The target was a methyltransferase from Pithovirus LCPAC404, possibly a single domain of the full protein. Its binding site combined a helical face with neighboring strands and loops.

Target sequence: MFTEDWYPNDQIINLVNLLQKTTDLSGAIIEIGCWEGKSTTYLAKGAYPETVICNDTWLGNVAESQISGQEHITEKLLRERDVYKCFLENMKKETQNNFLVVKEDCLKWLPTLKTPVKFCHIDASHEYESVNATIKLLLPLMVKGGILCGDDFLNSNMGRSDLHGGVERAVRENLPGFNHINNLWYWKKT

Starting nanobody: QVQLQESGGGLVQAGGSLRLSCAASGRISSFNKVGWYRQAPGKERELVATIYVLDITEYADSVRGRFTIARDNAKNTVYLQMNSLNPEDTAVYYCNAVGFDYWKIKEYDYWGQGTQVTVSS

In silico complex, binder last:
Amino acid sequence: MFTEDWYPNDQIINLVNLLQKTTDLSGAIIEIGCWEGKSTTYLAKGAYPETVICNDTWLGNVAESQISGQEHITEKLLRERDVYKCFLENMKKETQNNFLVVKEDCLKWLPTLKTPVKFCHIDASHEYESVNATIKLLLPLMVKGGILCGDDFLNSNMGRSDLHGGVERAVRENLPGFNHINNLWYWKKT
Amino acid sequence: QVQLQESGGGLVQAGGSLRLSCAASGRISSFNKVGWYRQAPGKERELVATIYVLDITEYADSVRGRFTIARDNAKNTVYLQMNSLNPEDTAVYYCNAVGFDYWKIKEYDYWGQGTQVTVSS
Repeated sequence: MFTEDWYPNDQIINLVNLLQKTTDLSGAIIEIGCWEGKSTTYLAKGAYPETVICNDTWLGNVAESQISGQEHITEKLLRERDVYKCFLENMKKETQNNFLVVKEDCLKWLPTLKTPVKFCHIDASHEYESVNATIKLLLPLMVKGGILCGDDFLNSNMGRSDLHGGVERAVRENLPGFNHINNLWYWKKT
Repeated sequence: QVQLQESGGGLVQAGGSLRLSCAASGRISSFNKVGWYRQAPGKERELVATIYVLDITEYADSVRGRFTIARDNAKNTVYLQMNSLNPEDTAVYYCNAVGFDYWKIKEYDYWGQGTQVTVSS
């Protein structure tokens, strides 16, 4: 009857509330960066009966695989396989299966997308170049009133210098009128 | 302006059940949360139950397991099913809907007029 899992954090509640503000608009609902499907399952539940397009490579960070340790490559491949299978299992278990998978690099996929977008949640890379390119590819697809949002806005480089600051910089440069609550940044196309 | 109207209150014997309804004049799904509060004479208003998007719920310890909050978006109505009532549940029950302006970072809310629940021993 009572479980401690009934109380998700405020970020998930805010994310789904932002999605709900686009209900009366026409357009695609997209998540870029899904991993095991934590936010994706909530977006699919909140979007029902509409379909969520789930984009990820499920390959993880490729740059590290070219350097040294063959253990790194092996661990990455095993982790990658587990994550995609876990994603599919979570989506089947937790949702009404109202989703489509795009297993591709978003920077290769988005240029081929011709559908207007009303909602997109970006939760993939923390690097400026990737986030910046992703936002720029999405901007012309966004419908009026549509919402672009994402994670890791406050991701400082305290001990992880190669991953920090990129999201905030990309958002500030491209999305005038954005706001954020903690790590969740969001912007509405006017 | 959204208006909230409670109904379903009344007199019930201890151990009995009541179902409260909160009907909204606007789209209930547009709110971040909708909840029930109660206020007994001489006491402060206290939270009873809350429902968020995705039908995520929270309950006060005093009602957990006895009360169930539910939402029907098609009818723009939130319900409070109250079972195993006892005299300590006697109060005016208020519906509260809370929205959030994400660009002004400002919370806003609406309250109903309240409905009396009286549990006799």

Residues were numbered sequentially along each chain, not by an antibody scheme. All structures and effects on binding came from computation, and none was measured. Each step mutated the baseline, meaning the best design up to that point.

Step 1 was Y102S, in the binder's CDR3. The tyrosine had hydrogen-bonded to target N14 and N17 and lain against L18, K21, I181 and Y186, with its backbone also bonded to Y186. The mutant was a far poorer predicted binder and was dropped. No reliable pose emerged, probably because serine kept a hydroxyl but lacked the ring that spanned helix and strands.

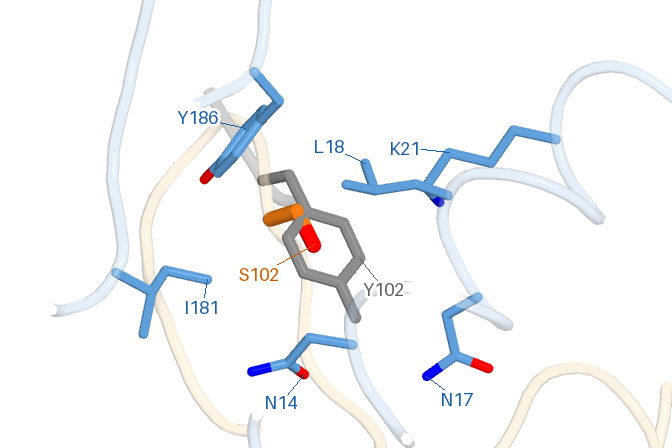
Y102S among target N14, N17, L18, K21, I181 and Y186, with the old side chain gray, the new one orange and target residues blue. The close-ups each come from a single predicted structure, whose polar contacts are dashed; only those that persist from model to model count as bonds in the text.

Step 2 combined L54F/Y102G/W103V. Besides Y102, it replaced CDR2's L54, which had rested on target V16, Y42 and K45, and CDR3's W103, which had covered I147, Y186 and K188 and made a backbone hydrogen bond to N179. The variant was predicted to bind much more weakly and was discarded. It could not be placed with confidence. Losing Y102 may have sufficed, leaving the other mutations' effects unknown.

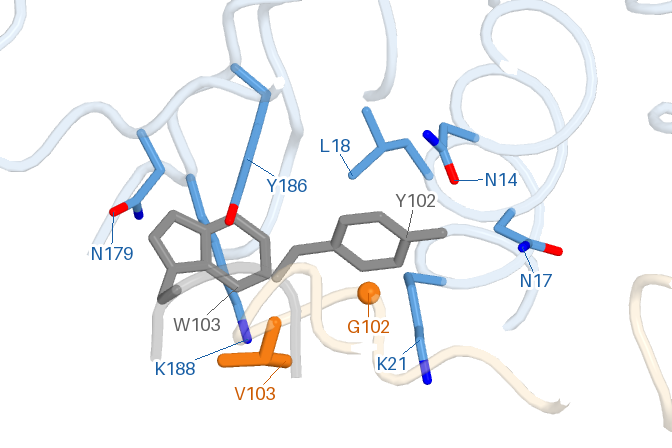
Y102G and W103V beside target N14, N17, L18, K21, N179, Y186 and K188.

Step 3 was E58R/F100L/Y102V. Binder E58 had made no stable contact, F100 had leaned on target I181, and Y102 had bridged helix and strands. The set was expected to reduce affinity greatly and was not kept. The pose was again uncertain. Valine is hydrophobic but short and has no hydroxyl, so it was plausibly a poor substitute for tyrosine, though it was not tested alone.

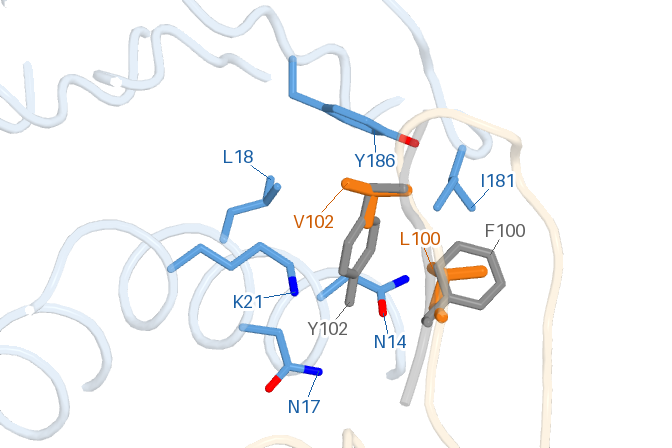
Y102V and F100L with target N14, N17, L18, K21, I181 and Y186.

Step 4 introduced N32R in CDR1, where the asparagine had lain against target N17. The mutant was a better predicted binder and became the baseline. R32 packed on target I13 and hydrogen-bonded to N14, while the backbone of binder S30 gained a bond to N17. Arginine likely suited this helix because its long stem could cover a hydrophobic residue while its tip reached a polar one.

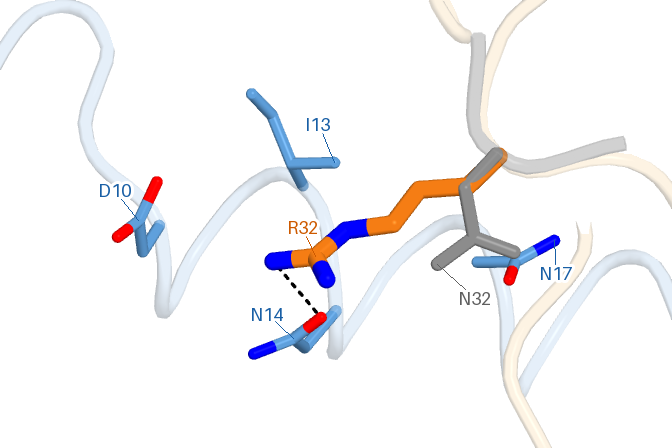
N32R next to target D10, I13, N14 and N17.

Step 5 paired S29T/I105Q. Binder S29 had only grazed target N17 and Q20, and I105 had sat on N179 and I181. Predicted binding was about the same, so the baseline stayed. T29 settled against Q20, and Q105 hydrogen-bonded to N179, Y186 and the H180 backbone but no longer packed on I181. The polar gains may simply have offset the lost hydrophobic contact.

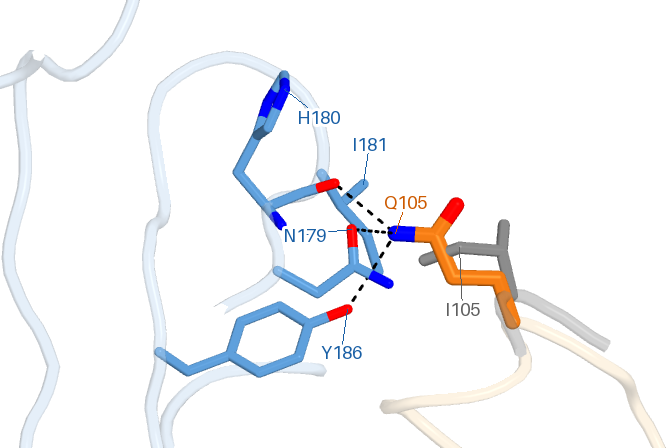
I105Q near target N179, H180, I181 and Y186.

Step 6 tested Y102R. The tyrosine still held its contacts across the site, now with an additional backbone bond to target N179. The mutant was predicted to bind far more weakly and was rejected. No dependable pose was found. Length and hydrogen-bond donors were apparently not enough: a flexible cation probably could not replace a flat ring between target L18, I181 and Y186, especially near the positive K21.

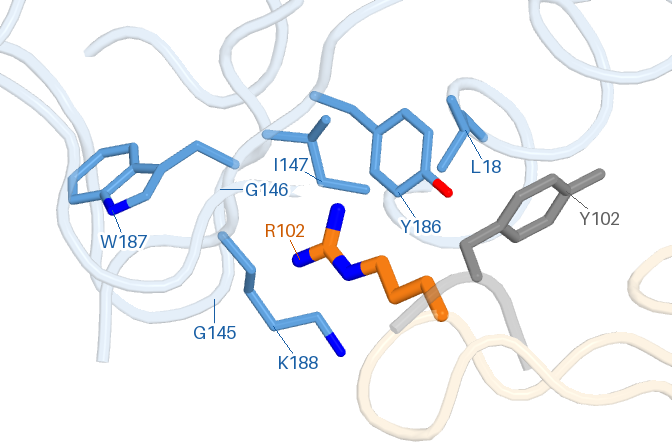
Y102R laid onto the earlier design's pose, with target L18, I147, Y186, W187 and K188.

Step 7 made S30N/Y108D. The backbone of binder S30 had bonded to target N17 and K21, while Y108 in CDR3 had just brushed K21. Expected affinity hardly moved, and neither mutation was retained. N30 preserved the bond to N17, and D108 found no lasting partner. A main-chain bond can survive a side-chain swap, which may explain the tolerance at position 30.

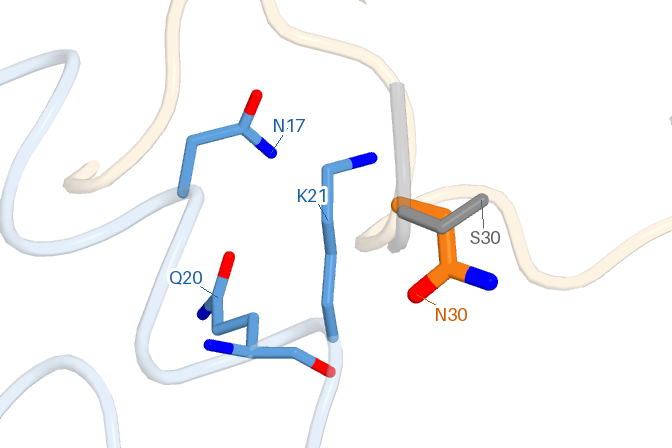
S30N alongside target N17, Q20 and K21.

Step 8 applied F100L alone, replacing the ring that had rested on target I181. Predicted binding was essentially unchanged, and F100 stayed. Leucine only skimmed N14, K21 and I181, while binder R32 picked up packing on N17. The ring thus seemed dispensable, making F100L an unlikely cause of the loss in step 3.

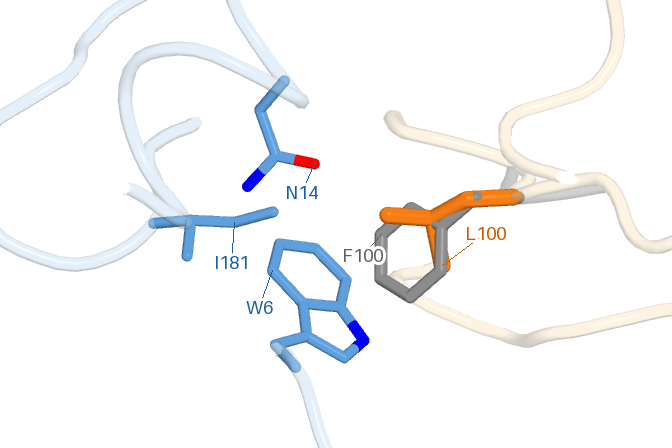
F100L with target W6, N14 and I181.

Step 9 was S30D/L54I/G99R. Binder S30 had made its backbone bonds to target N17 and K21, L54 had touched V16, Y42 and K45, and G99 in CDR3 had no regular partner. The combination was expected to enhance affinity and was adopted as the baseline. I54 lay against I12, I13, V16 and Y42, D30 kept the N17 bond, and R99 made no persistent contact. Binder R32 also formed a salt bridge with target D10. A snugger fit along the helix was possible, but no single mutation could be credited.

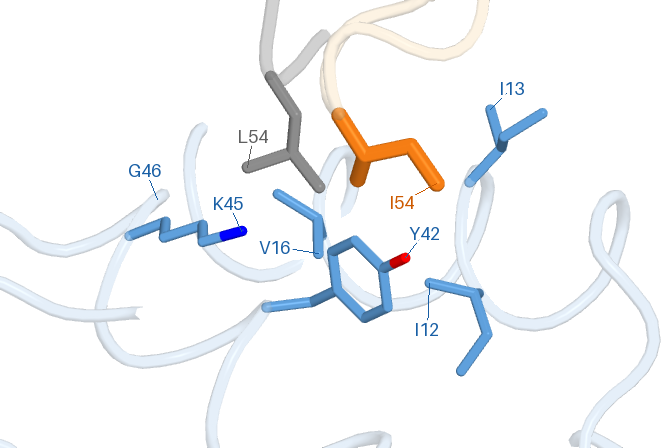
L54I amid target I12, I13, V16, Y42, K45 and G46.

Step 10 tried R27K in CDR1, where arginine had formed a salt bridge with target loop residue D24. The mutant was a comparable predicted binder and was not carried forward. Lysine kept the bridge, and binder S29 came to rest on Q20. Either positive side chain seemed able to serve this aspartate.

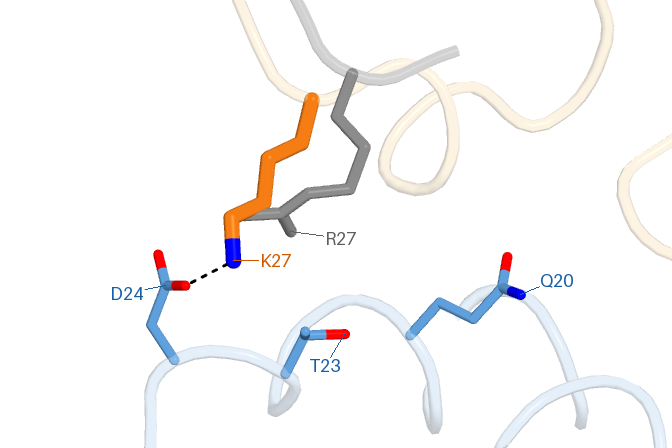
R27K facing target Q20, T23 and D24.

Step 11 was the reversion I54L, removing the isoleucine that had contacted target I12, I13, V16 and Y42. Predicted affinity held level, and I54 remained. Leucine returned to V16, Y42 and K45 as the pose shifted; binder I105 gained packing on N179, while Y102 lost its backbone bond there. The patch appeared to accept either aliphatic shape, so L54I alone was unlikely to explain step 9.

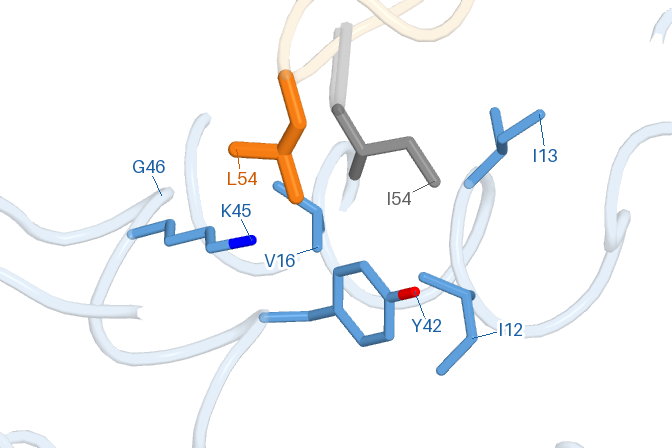
I54L against target I12, I13, V16, Y42, K45 and G46.

Step 12 introduced R99N at a binder position that had stayed clear of the target. There was no appreciable change in predicted binding, and the baseline stood. N99 hydrogen-bonded to target K21, but such a bond may gain little over bonding to water. Arginine itself did not appear necessary here.

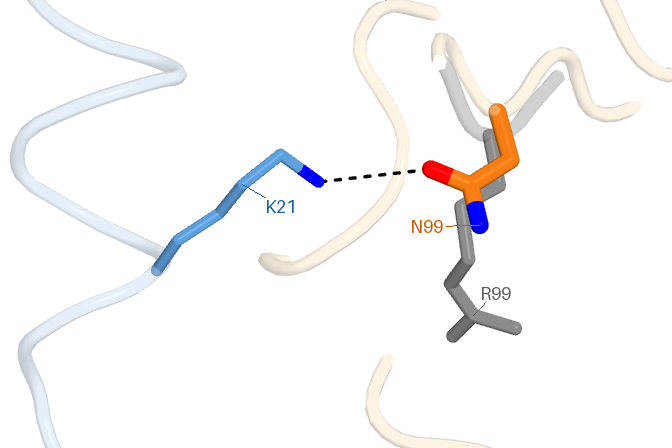
R99N and target K21.

Step 13 combined D30Q/F31H/Y52V. The backbone of binder D30 had bonded to target N17, F31 had lightly touched the same residue, and Y52 in CDR2 had covered I13. The variant was predicted to bind about as tightly as the baseline and was set aside. Q30 kept the bond and reached K21, H31 remained marginal, and V52 packed on Y7 and I13. Binder R32 lost its bridge to D10, so either that bridge contributed little or the new packing compensated.

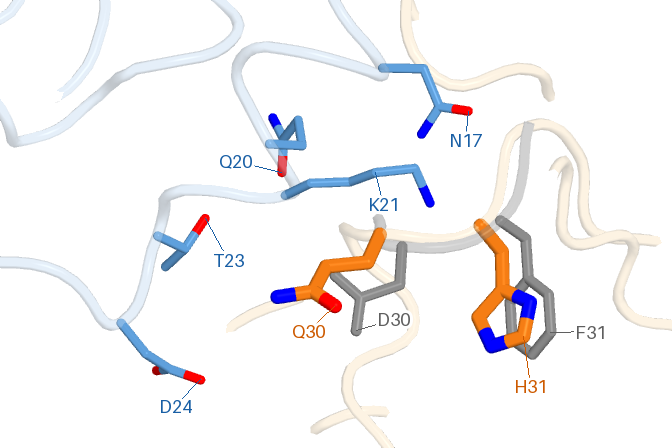
D30Q and F31H near target N17, Q20, K21, T23 and D24.

Step 14 was R27T/R32S. Binder R27 had paired with target D24, while R32 had paired with D10, bonded to N14 and lain on I13 and N17. The double mutant was a poorer predicted binder and was dropped. T27 lost touch with the target, S32 scarcely met N17, and the pose moved, costing Y102 its backbone bond to N179. Short, neutral side chains presumably could not reach these partners. That fitted step 4, although the two losses could not be separated.

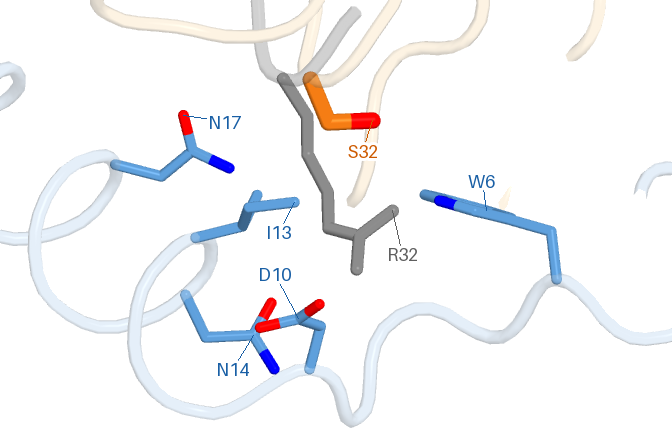
R32S beside target W6, D10, I13, N14 and N17.

Step 15 made K33G/K104E, replacing lysines in CDR1 and CDR3 that had no sustained contact with the target. The variant was predicted to bind more tightly and became the baseline. Neither new residue engaged the target, but binder I56 now packed on I13 and I105 on N179, while Y102 gave up its backbone bond to N179. The contacts did not clearly explain the gain; altered loop shape or reduced positive charge might have contributed.

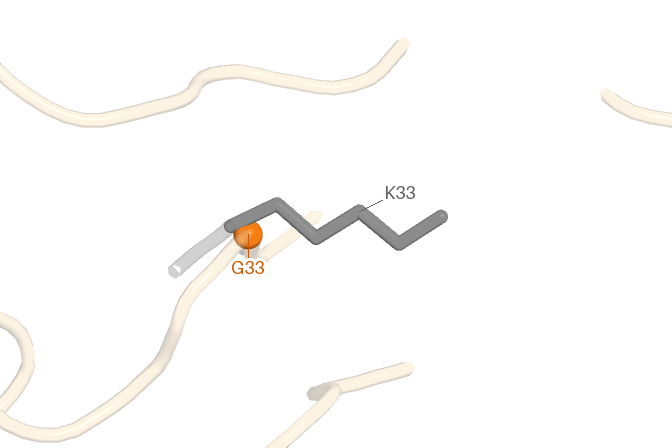
K33G, with no target residue close enough to be drawn.

Step 16 tested E58I in CDR2, where the glutamate had lacked a stable target partner. The mutation was expected to reduce affinity and was not kept. I58 reached target Y7 and binder V53 met N17, but I105 came off I181. New packing on the CDR2 side may have disturbed the fit of CDR3, though the cause remained uncertain.

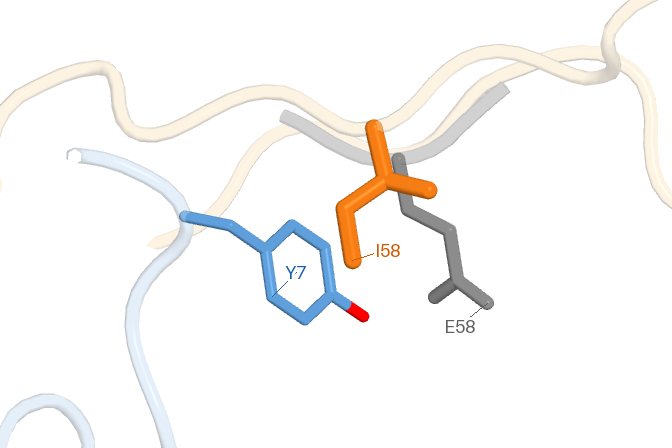
E58I next to target Y7.

The best design was the baseline from step 15, carrying S30D/N32R/K33G/L54I/G99R/K104E. It was a far better predicted binder than the starting nanobody, with a confidently modelled interface.

Final sequence: QVQLQESGGGLVQAGGSLRLSCAASGRISDFRGVGWYRQAPGKERELVATIYVIDITEYADSVRGRFTIARDNAKNTVYLQMNSLNPEDTAVYYCNAVRFDYWEIKEYDYWGQGTQVTVSS

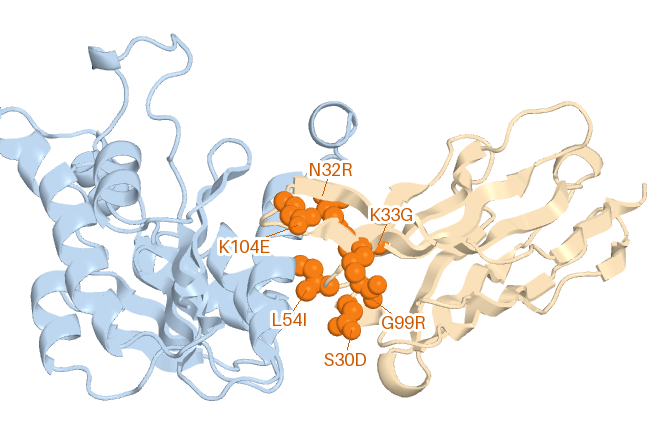
The final complex, with the target pale blue, the binder pale orange and side chains that differ from the start shown as orange spheres.

Overall, the predictions favored tyrosine at binder position 102, hydrogen-bonding to target N14 and N17 while its ring lay among L18, K21, I181 and Y186. Every variant lacking it lost a reliable pose. Its neighbors F100, W103 and I105 covered the target strands, with leucine tolerated at 100 and glutamine at 105; W103 was never varied alone. Along the target's helices, the predictions favored arginine at binder 32, reaching D10, I13 and N14, and leucine or isoleucine at 54 against V16 and Y42, while binder Y52, V53 and I56 surrounded I13. Arginine or lysine at binder 27 suited target D24. Positions 30 and 99 were permissive, and G33 with E104 helped as a pair. The predictions argued against small or charged replacements for Y102, shortening both CDR1 arginines, placing isoleucine at 58, and assuming that an added contact would mean tighter binding.